The target is a GreA/GreB family elongation factor from Clostridia.

Target sequence: MSTTYKFSKATFENLVKHLLDIEEGKNQLLNEYFPEPTDERRDFEKLFDDYVMKVDNLVRNASISEEQHDMFPFVTIGSRVEVEDAESKKSYEFRIVTPYESTVENGDISYLSPMGKSLLLKKAGEKTEVNAPGGIYCYKIKAIKHPQ

Starting minibinder sequence: QTDIIIELYIIFRAIRRAIRRAAEEGKGDKDNKEGYAFLKALRKLMRKLFKIFLKLLREVLKEEEQ

In silico complex, binder last:
Amino acid sequence: MSTTYKFSKATFENLVKHLLDIEEGKNQLLNEYFPEPTDERRDFEKLFDDYVMKVDNLVRNASISEEQHDMFPFVTIGSRVEVEDAESKKSYEFRIVTPYESTVENGDISYLSPMGKSLLLKKAGEKTEVNAPGGIYCYKIKAIKHPQ
Amino acid sequence: QTDIIIELYIIFRAIRRAIRRAAEEGKGDKDNKEGYAFLKALRKLMRKLFKIFLKLLREVLKEEEQ
């Protein structure tokens, strides 16, 4: 069953540009951050290819609508993601960025970081686990926004 | 309309994937200087076509507003 995703004209243009930009930059990113043929490089290539495939599916199944309701079904690069820590019940908001934009604003996290990788492509309501120096943390995705 | 935009997107991606594949097959072949130079020129052309494609996309989307 094919799903149609509604986007404004501006969002659709940005989505297409985003996909083409990130796809063109793949080799530069690999050479800079994963120069050796490690398991980490292979894991990144798999994540990257899956991301491109899923975003390509959004573009191919897009319907342009000016109703102002963008239908982002999962976390993408550029998403603002509200999460809740399962233990503390404390909420956080992150913006998923490329490594070249990291630490531009408070709450920006690279999609290559443990947190960013765990959130990428997840849906609202999903839970994810992140390995960090203090242990394994469990977060629930509460909301996904993609600011214009 | 939307079908035209998506068709253009598909064609552009197909062309870009083909160029990337050709460049990968020519990687590291120093005995084929002309092939290497050709692939570098093709990559440069691809960047220009990417900019043209984005401009075309914007124009098609503007026409849909009218």

All structures and effects described here are computed predictions, and none rests on a binding measurement.

The first variant changes M46→A in helix 2 of the binder, and predicted affinity is essentially unchanged. Neither methionine nor alanine makes a lasting contact with the target, which probably explains why the long side chain is dispensable. The starting design remains the baseline, the best design so far and the one on which the next change is made.

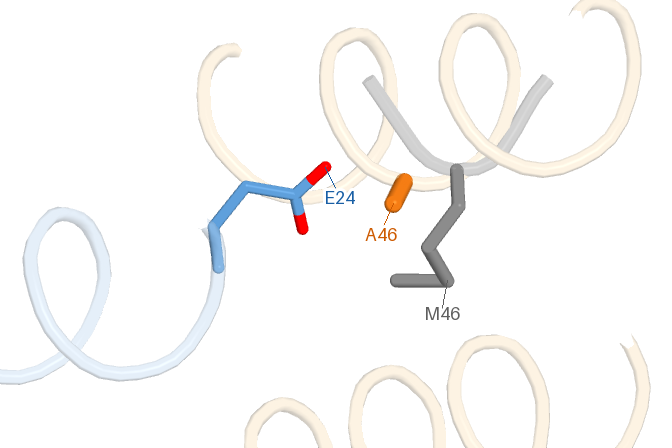
M46→A near target E24, with the old side chain in gray, the new one in orange and target residues in blue. The close-ups each come from a single predicted structure, whose polar contacts are dashed; the discussion ignores those that don't recur across predictions.

With T2→F, at the start of binder helix 1, predicted affinity increases. Threonine only grazes target A62 and I64, whereas phenylalanine packs against both and against target F12. The larger ring appears to fill a nonpolar patch between a target helix and strand that a small polar side chain leaves uncovered. Nearby contacts also shift: binder I6 moves from target R60 to V59, and binder I5 loses target F12. F2 enters the baseline.

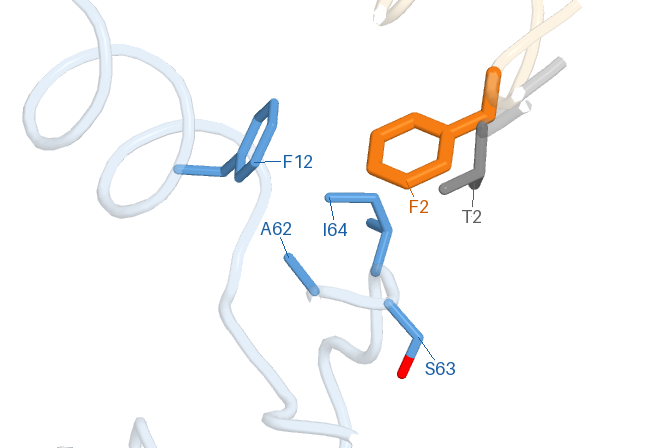
T2→F with target F12, A62, S63 and I64.

Combining F2→W, R13→G and L54→Q decreases predicted affinity sharply. The variant cannot be placed reliably on the target, so its contacts are unknown. In the baseline, binder F2 covers the nonpolar patch, binder R13 forms salt bridges with target E23 and D56, and binder L54 rests against target K17. Glycine cannot make those bridges and tends to destabilize helices, tryptophan may be too bulky, and glutamine is more polar than leucine. Any of the three could contribute, and none is kept.

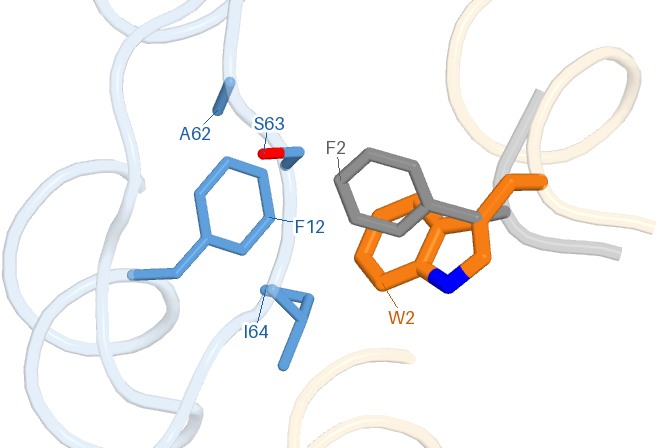
F2→W laid onto the earlier design's pose, with target F12, A62, S63 and I64.

For Y9→H together with R13→N, both in helix 1, predicted affinity decreases greatly. In the baseline, binder Y9 packs against target L19, D56 and V59 and hydrogen bonds to D56, the same aspartate that binder R13 engages. No dependable bound structure emerges for the variant. Both replacements are shorter and asparagine has no charge, so the pair plausibly dismantles the network around target D56. The baseline stands.

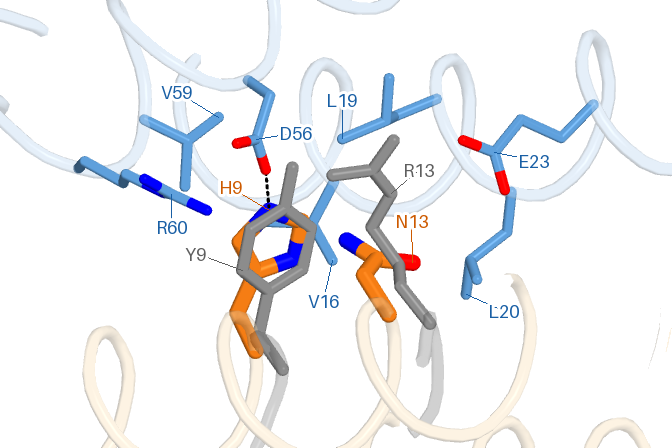
Y9→H and R13→N with target V16, L19, L20, E23, D56, V59 and R60.

The variant carrying R47→Y, L57→G and E65→P shows a large decrease in predicted affinity. Its binding mode is unresolved, but the changes remove the binder's side of two salt bridges, from R47 to target E24 and from E65 to target K9. They also delete the leucine side chain that lies against target F12, E13 and V16. Glycine and proline may disturb the backbone as well. These effects cannot be separated, and the variant is dropped.

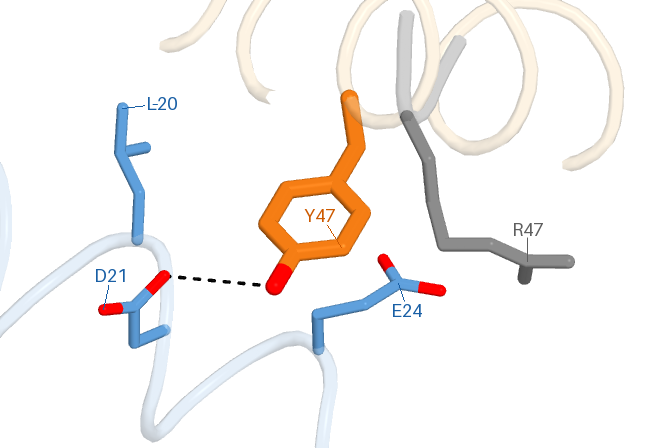
R47→Y with target L20, D21 and E24.

When I6→L is paired with R58→E, predicted affinity decreases. Leucine touches the same target residues as isoleucine, F12 and V59. At binder position 58 in helix 2, however, a salt bridge with target E13 gives way to two negative charges close together. Repulsion is the likelier cause, although the changes are not tested apart and binder Y9 also shifts its packing from target D56 to V16. Neither change is retained.

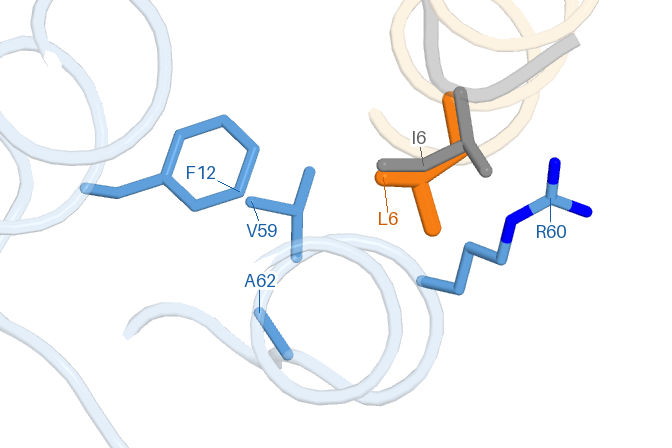
I6→L with target F12, V59, R60 and A62.

Y9→M with L54→A decreases predicted affinity steeply. There is no trustworthy model of this complex, so any explanation rests on the baseline contacts. Methionine lacks the ring and hydroxyl that tyrosine presents to target D56 and its neighbours, while alanine offers target K17 much less surface than leucine does. Either loss may matter, and the baseline keeps Y9 and L54.

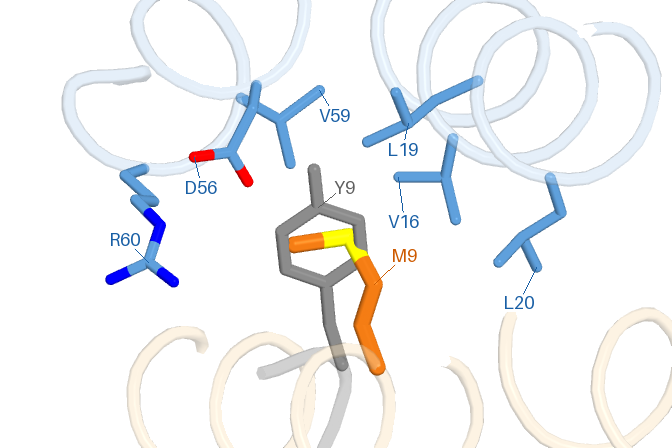
Y9→M with target V16, L19, L20, D56, V59 and R60.

Made alone, Y9→N produces a large decrease in predicted affinity. The variant has no well-defined position on the target, and here the effect belongs to a single residue. Asparagine can form hydrogen bonds, but it is probably too short and polar to reach target D56 while also covering target L19 and V59. Tyrosine does both and stays in the baseline.

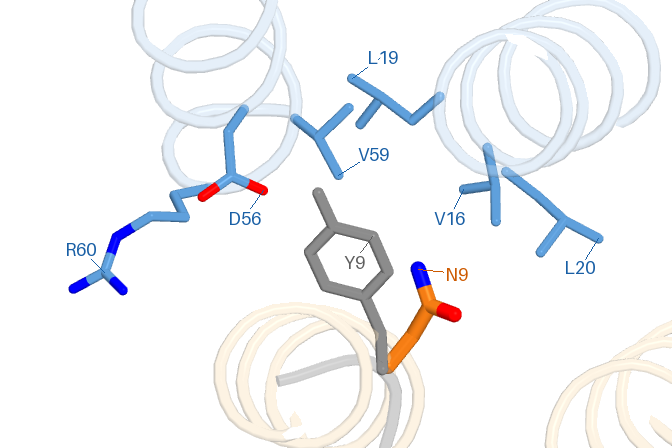
Y9→N with target V16, L19, L20, D56, V59 and R60.

After the single change L57→H in helix 2, predicted affinity decreases sharply. Leucine sits against target F12, E13 and V16, whereas the histidine variant yields no reliable arrangement of the two chains. A polar, flat ring is presumably a poor substitute for a branched aliphatic side chain on this largely nonpolar surface. The change is discarded.

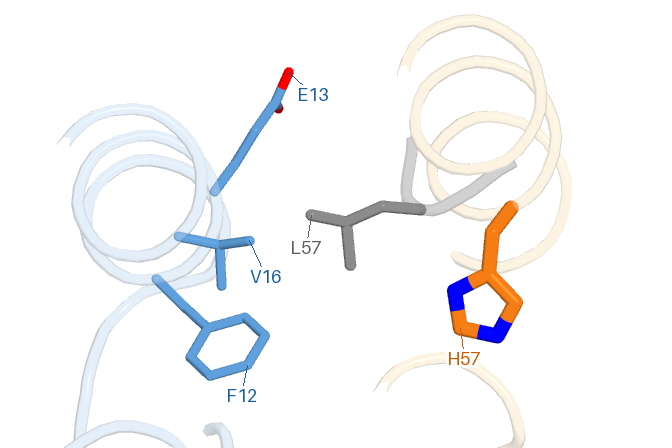
L57→H laid onto the earlier design's pose, with target F12, E13 and V16.

R17→A in helix 1 leaves predicted affinity about the same. The arginine only brushes target E23, and alanine has no persistent partner. An arginine near an acidic target residue thus seems to add little when the two hardly meet. The baseline retains R17.

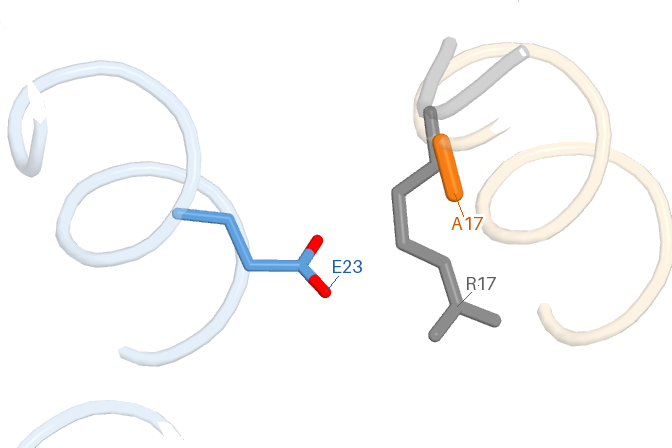
R17→A with target E23.

With L54→P, predicted affinity decreases greatly. Leucine packs against target K17, and the contacts of the proline variant cannot be assigned with confidence. Proline lacks the backbone hydrogen bond donor that a helix needs, so it may distort helix 2 and displace neighbouring interface residues in addition to removing the leucine contact. L54 is kept.

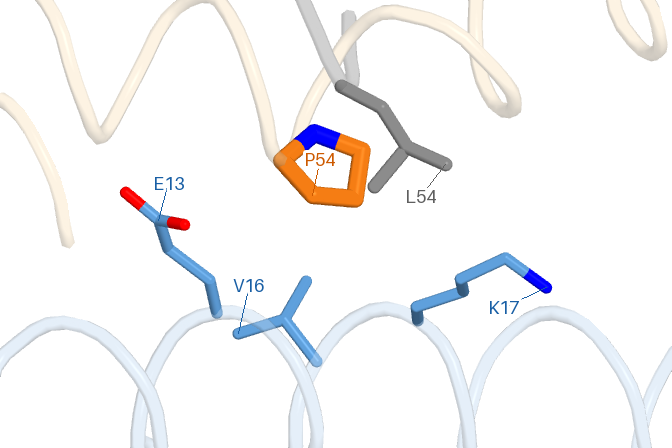
L54→P with target E13, V16 and K17.

Introducing Y9→H and L57→M together causes a large decrease in predicted affinity. No convincing complex is obtained. Histidine probably cannot reproduce the reach of tyrosine toward target D56, and flexible methionine may fit target F12 and V16 less snugly than leucine. Because every variant lacking binder Y9 fares poorly, this one says little about whether M57 alone is tolerated. The baseline is unaltered.

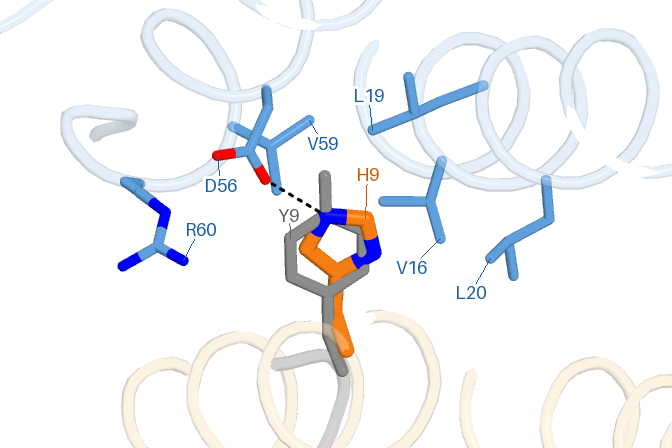
Y9→H with target V16, L19, L20, D56, V59 and R60.

E65→K, in the binder's C-terminal loop, increases predicted affinity. Both side chains lie against target K9, but glutamate forms a salt bridge with it, whereas lysine brings a like charge close. Simple electrostatics would suggest the opposite outcome, and the contacts do not explain the gain. K65 joins F2 in the baseline.

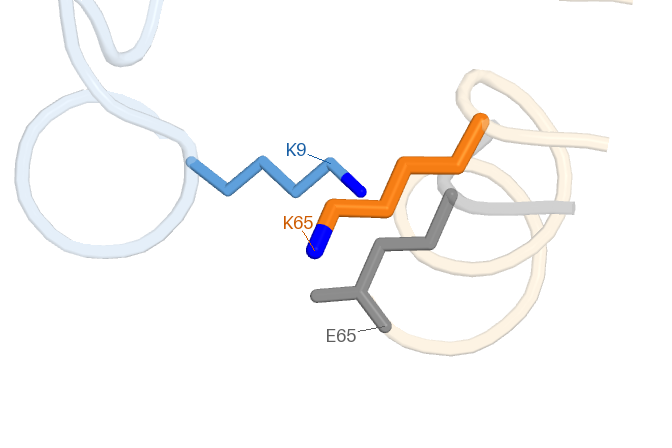
E65→K with target K9.

When the binder receives F12→H in helix 1 and F50→N in helix 2, predicted affinity increases. Both phenylalanines pack against target L20, and F50 also meets target D21. Afterwards N50 still contacts L20, while H12 only skims it. Elsewhere, binder F2 gains target S63 and binder I5 and I6 gain target F12, although binder R13 and R16 lose some contacts. Smaller polar residues may suit the acidic surroundings of target L20, or may let the start of helix 1 settle closer. Neither change can be credited alone, and both are carried forward.

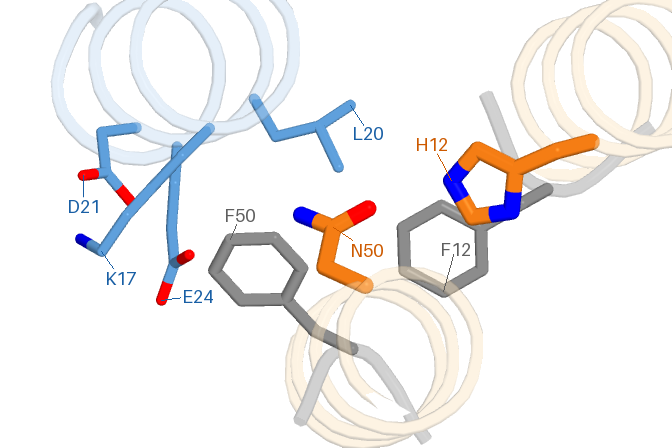
Binder F50→N and F12→H with target K17, L20, D21 and E24.

The combination of I6→M, I11→R and E64→M increases predicted affinity. Binder position 6 trades contact with target F12 for packing against target V59 and R60. In the loop, binder E64 has no stable partner, whereas M64 packs against target K9 and I64 and makes a backbone hydrogen bond to K9. Binder position 11 stays out of the interface, and binder L61 takes over from L57 against target F12. The added methionine packing is a plausible source of the gain, though no variant isolates it. All three changes enter the baseline.

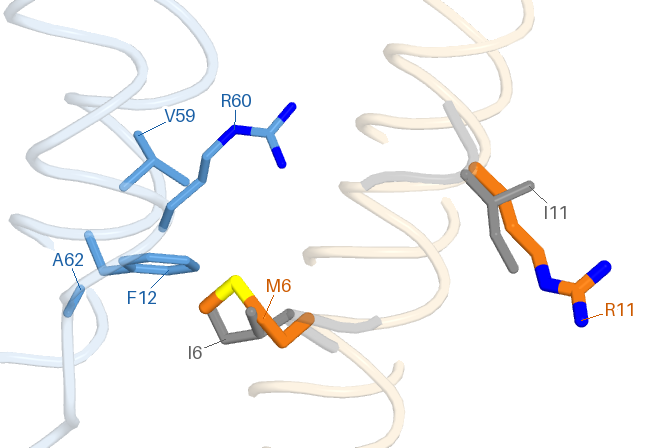
I6→M and I11→R with target F12, V59, R60 and A62.

With I10→L, A18→K and R58→S, predicted affinity shows little change. Binder L10 packs against target R60, which isoleucine scarcely reaches, and position 18 has no regular contact before or after. Binder S58 replaces the salt bridge to target E13 with a hydrogen bond. Binder R13 gains packing against target D56 and R60 but loses its bridge to E23, and binder M6 loses target V59. These gains and losses may cancel, or each may be small. The variant is not adopted.

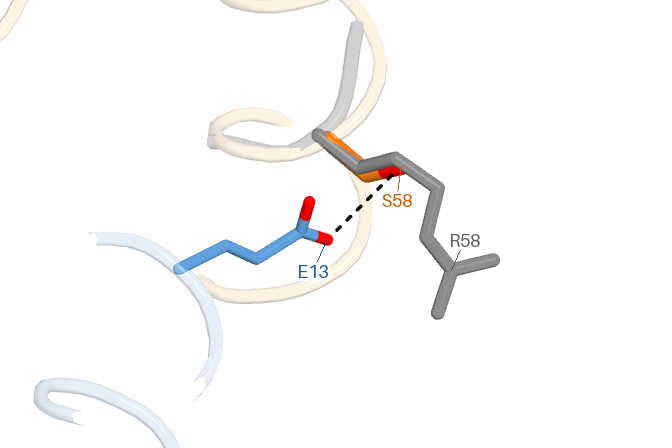
R58→S with target E13.

L54→I leaves predicted affinity roughly level. In the current baseline, leucine contacts target V16, K17 and L20, and isoleucine covers the same residues, while binder L57 regains target F12. The site apparently accepts either branching pattern in a nonpolar side chain of this size. The baseline continues with L54.

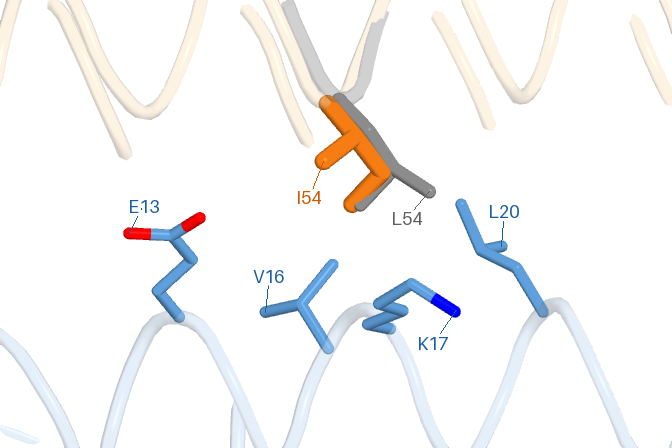
L54→I with target E13, V16, K17 and L20.

For K65→D, predicted affinity is about the same. In this baseline, K65 no longer has a consistent target contact. Aspartate forms a salt bridge with target K9, but binder M64 loses its backbone hydrogen bond to that residue, so one interaction may simply replace the other. K65 remains.

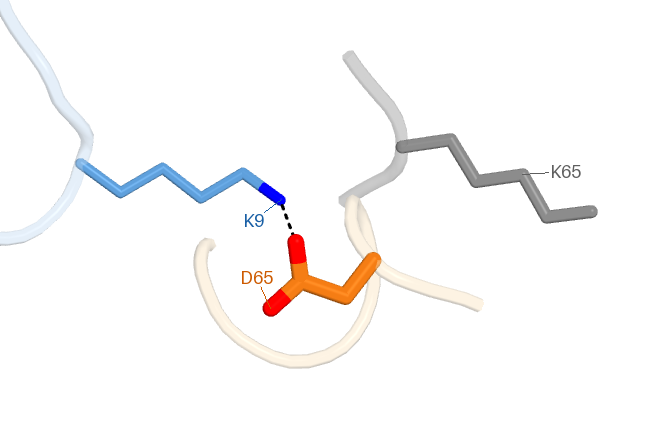
K65→D with target K9.

The best design overall carries T2→F, I6→M, I11→R, F12→H, F50→N, E64→M and E65→K. Its predicted affinity is far higher than that of the starting design, and its interface is modelled with confidence.

Final sequence: QFDIIMELYIRHRAIRRAIRRAAEEGKGDKDNKEGYAFLKALRKLMRKLNKIFLKLLREVLKEMKQ

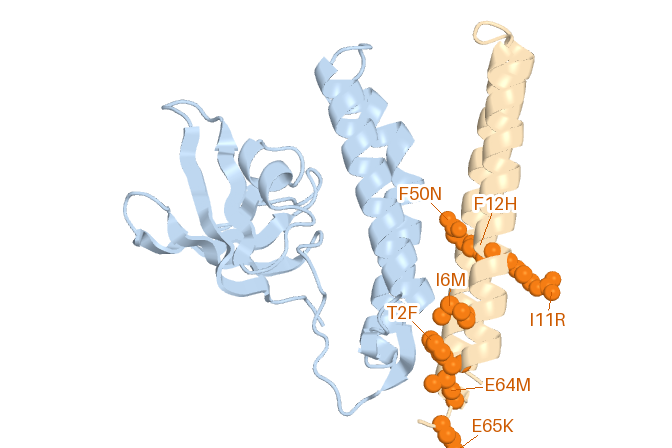
The whole final complex, with the target in pale blue, the binder in pale orange and the side chains that differ from the start as orange spheres.

The predictions favor a binder that covers the target's nonpolar surface around F12, V16, V59, A62 and I64 and meets the adjacent acidic residues with hydrogen bond donors or positive charges. Single changes give the clearest support for phenylalanine at binder position 2, tyrosine at 9, leucine at 57, and leucine or isoleucine at 54. Binder Y9 appears especially valuable because it combines packing with a hydrogen bond to target D56.

Evidence from combined changes is less direct. It favors arginine at binder position 13, bridging target E23 and D56, and methionines at 6 and 64 to extend the packing. It also favors smaller polar residues at binder positions 12 and 50, with N50 hydrogen bonding to target E24 in the final model. Opposite target E13, binder position 58 appears to accept arginine or serine. Binder positions 17 and 46 tolerate alanine, and a salt bridge from position 65 to target K9 brings no evident predicted benefit. The predictions argue against replacing binder Y9, placing histidine at 57 or putting proline at 54 within helix 2, and, more tentatively, against glycine at helical interface positions or a negative charge facing target E13.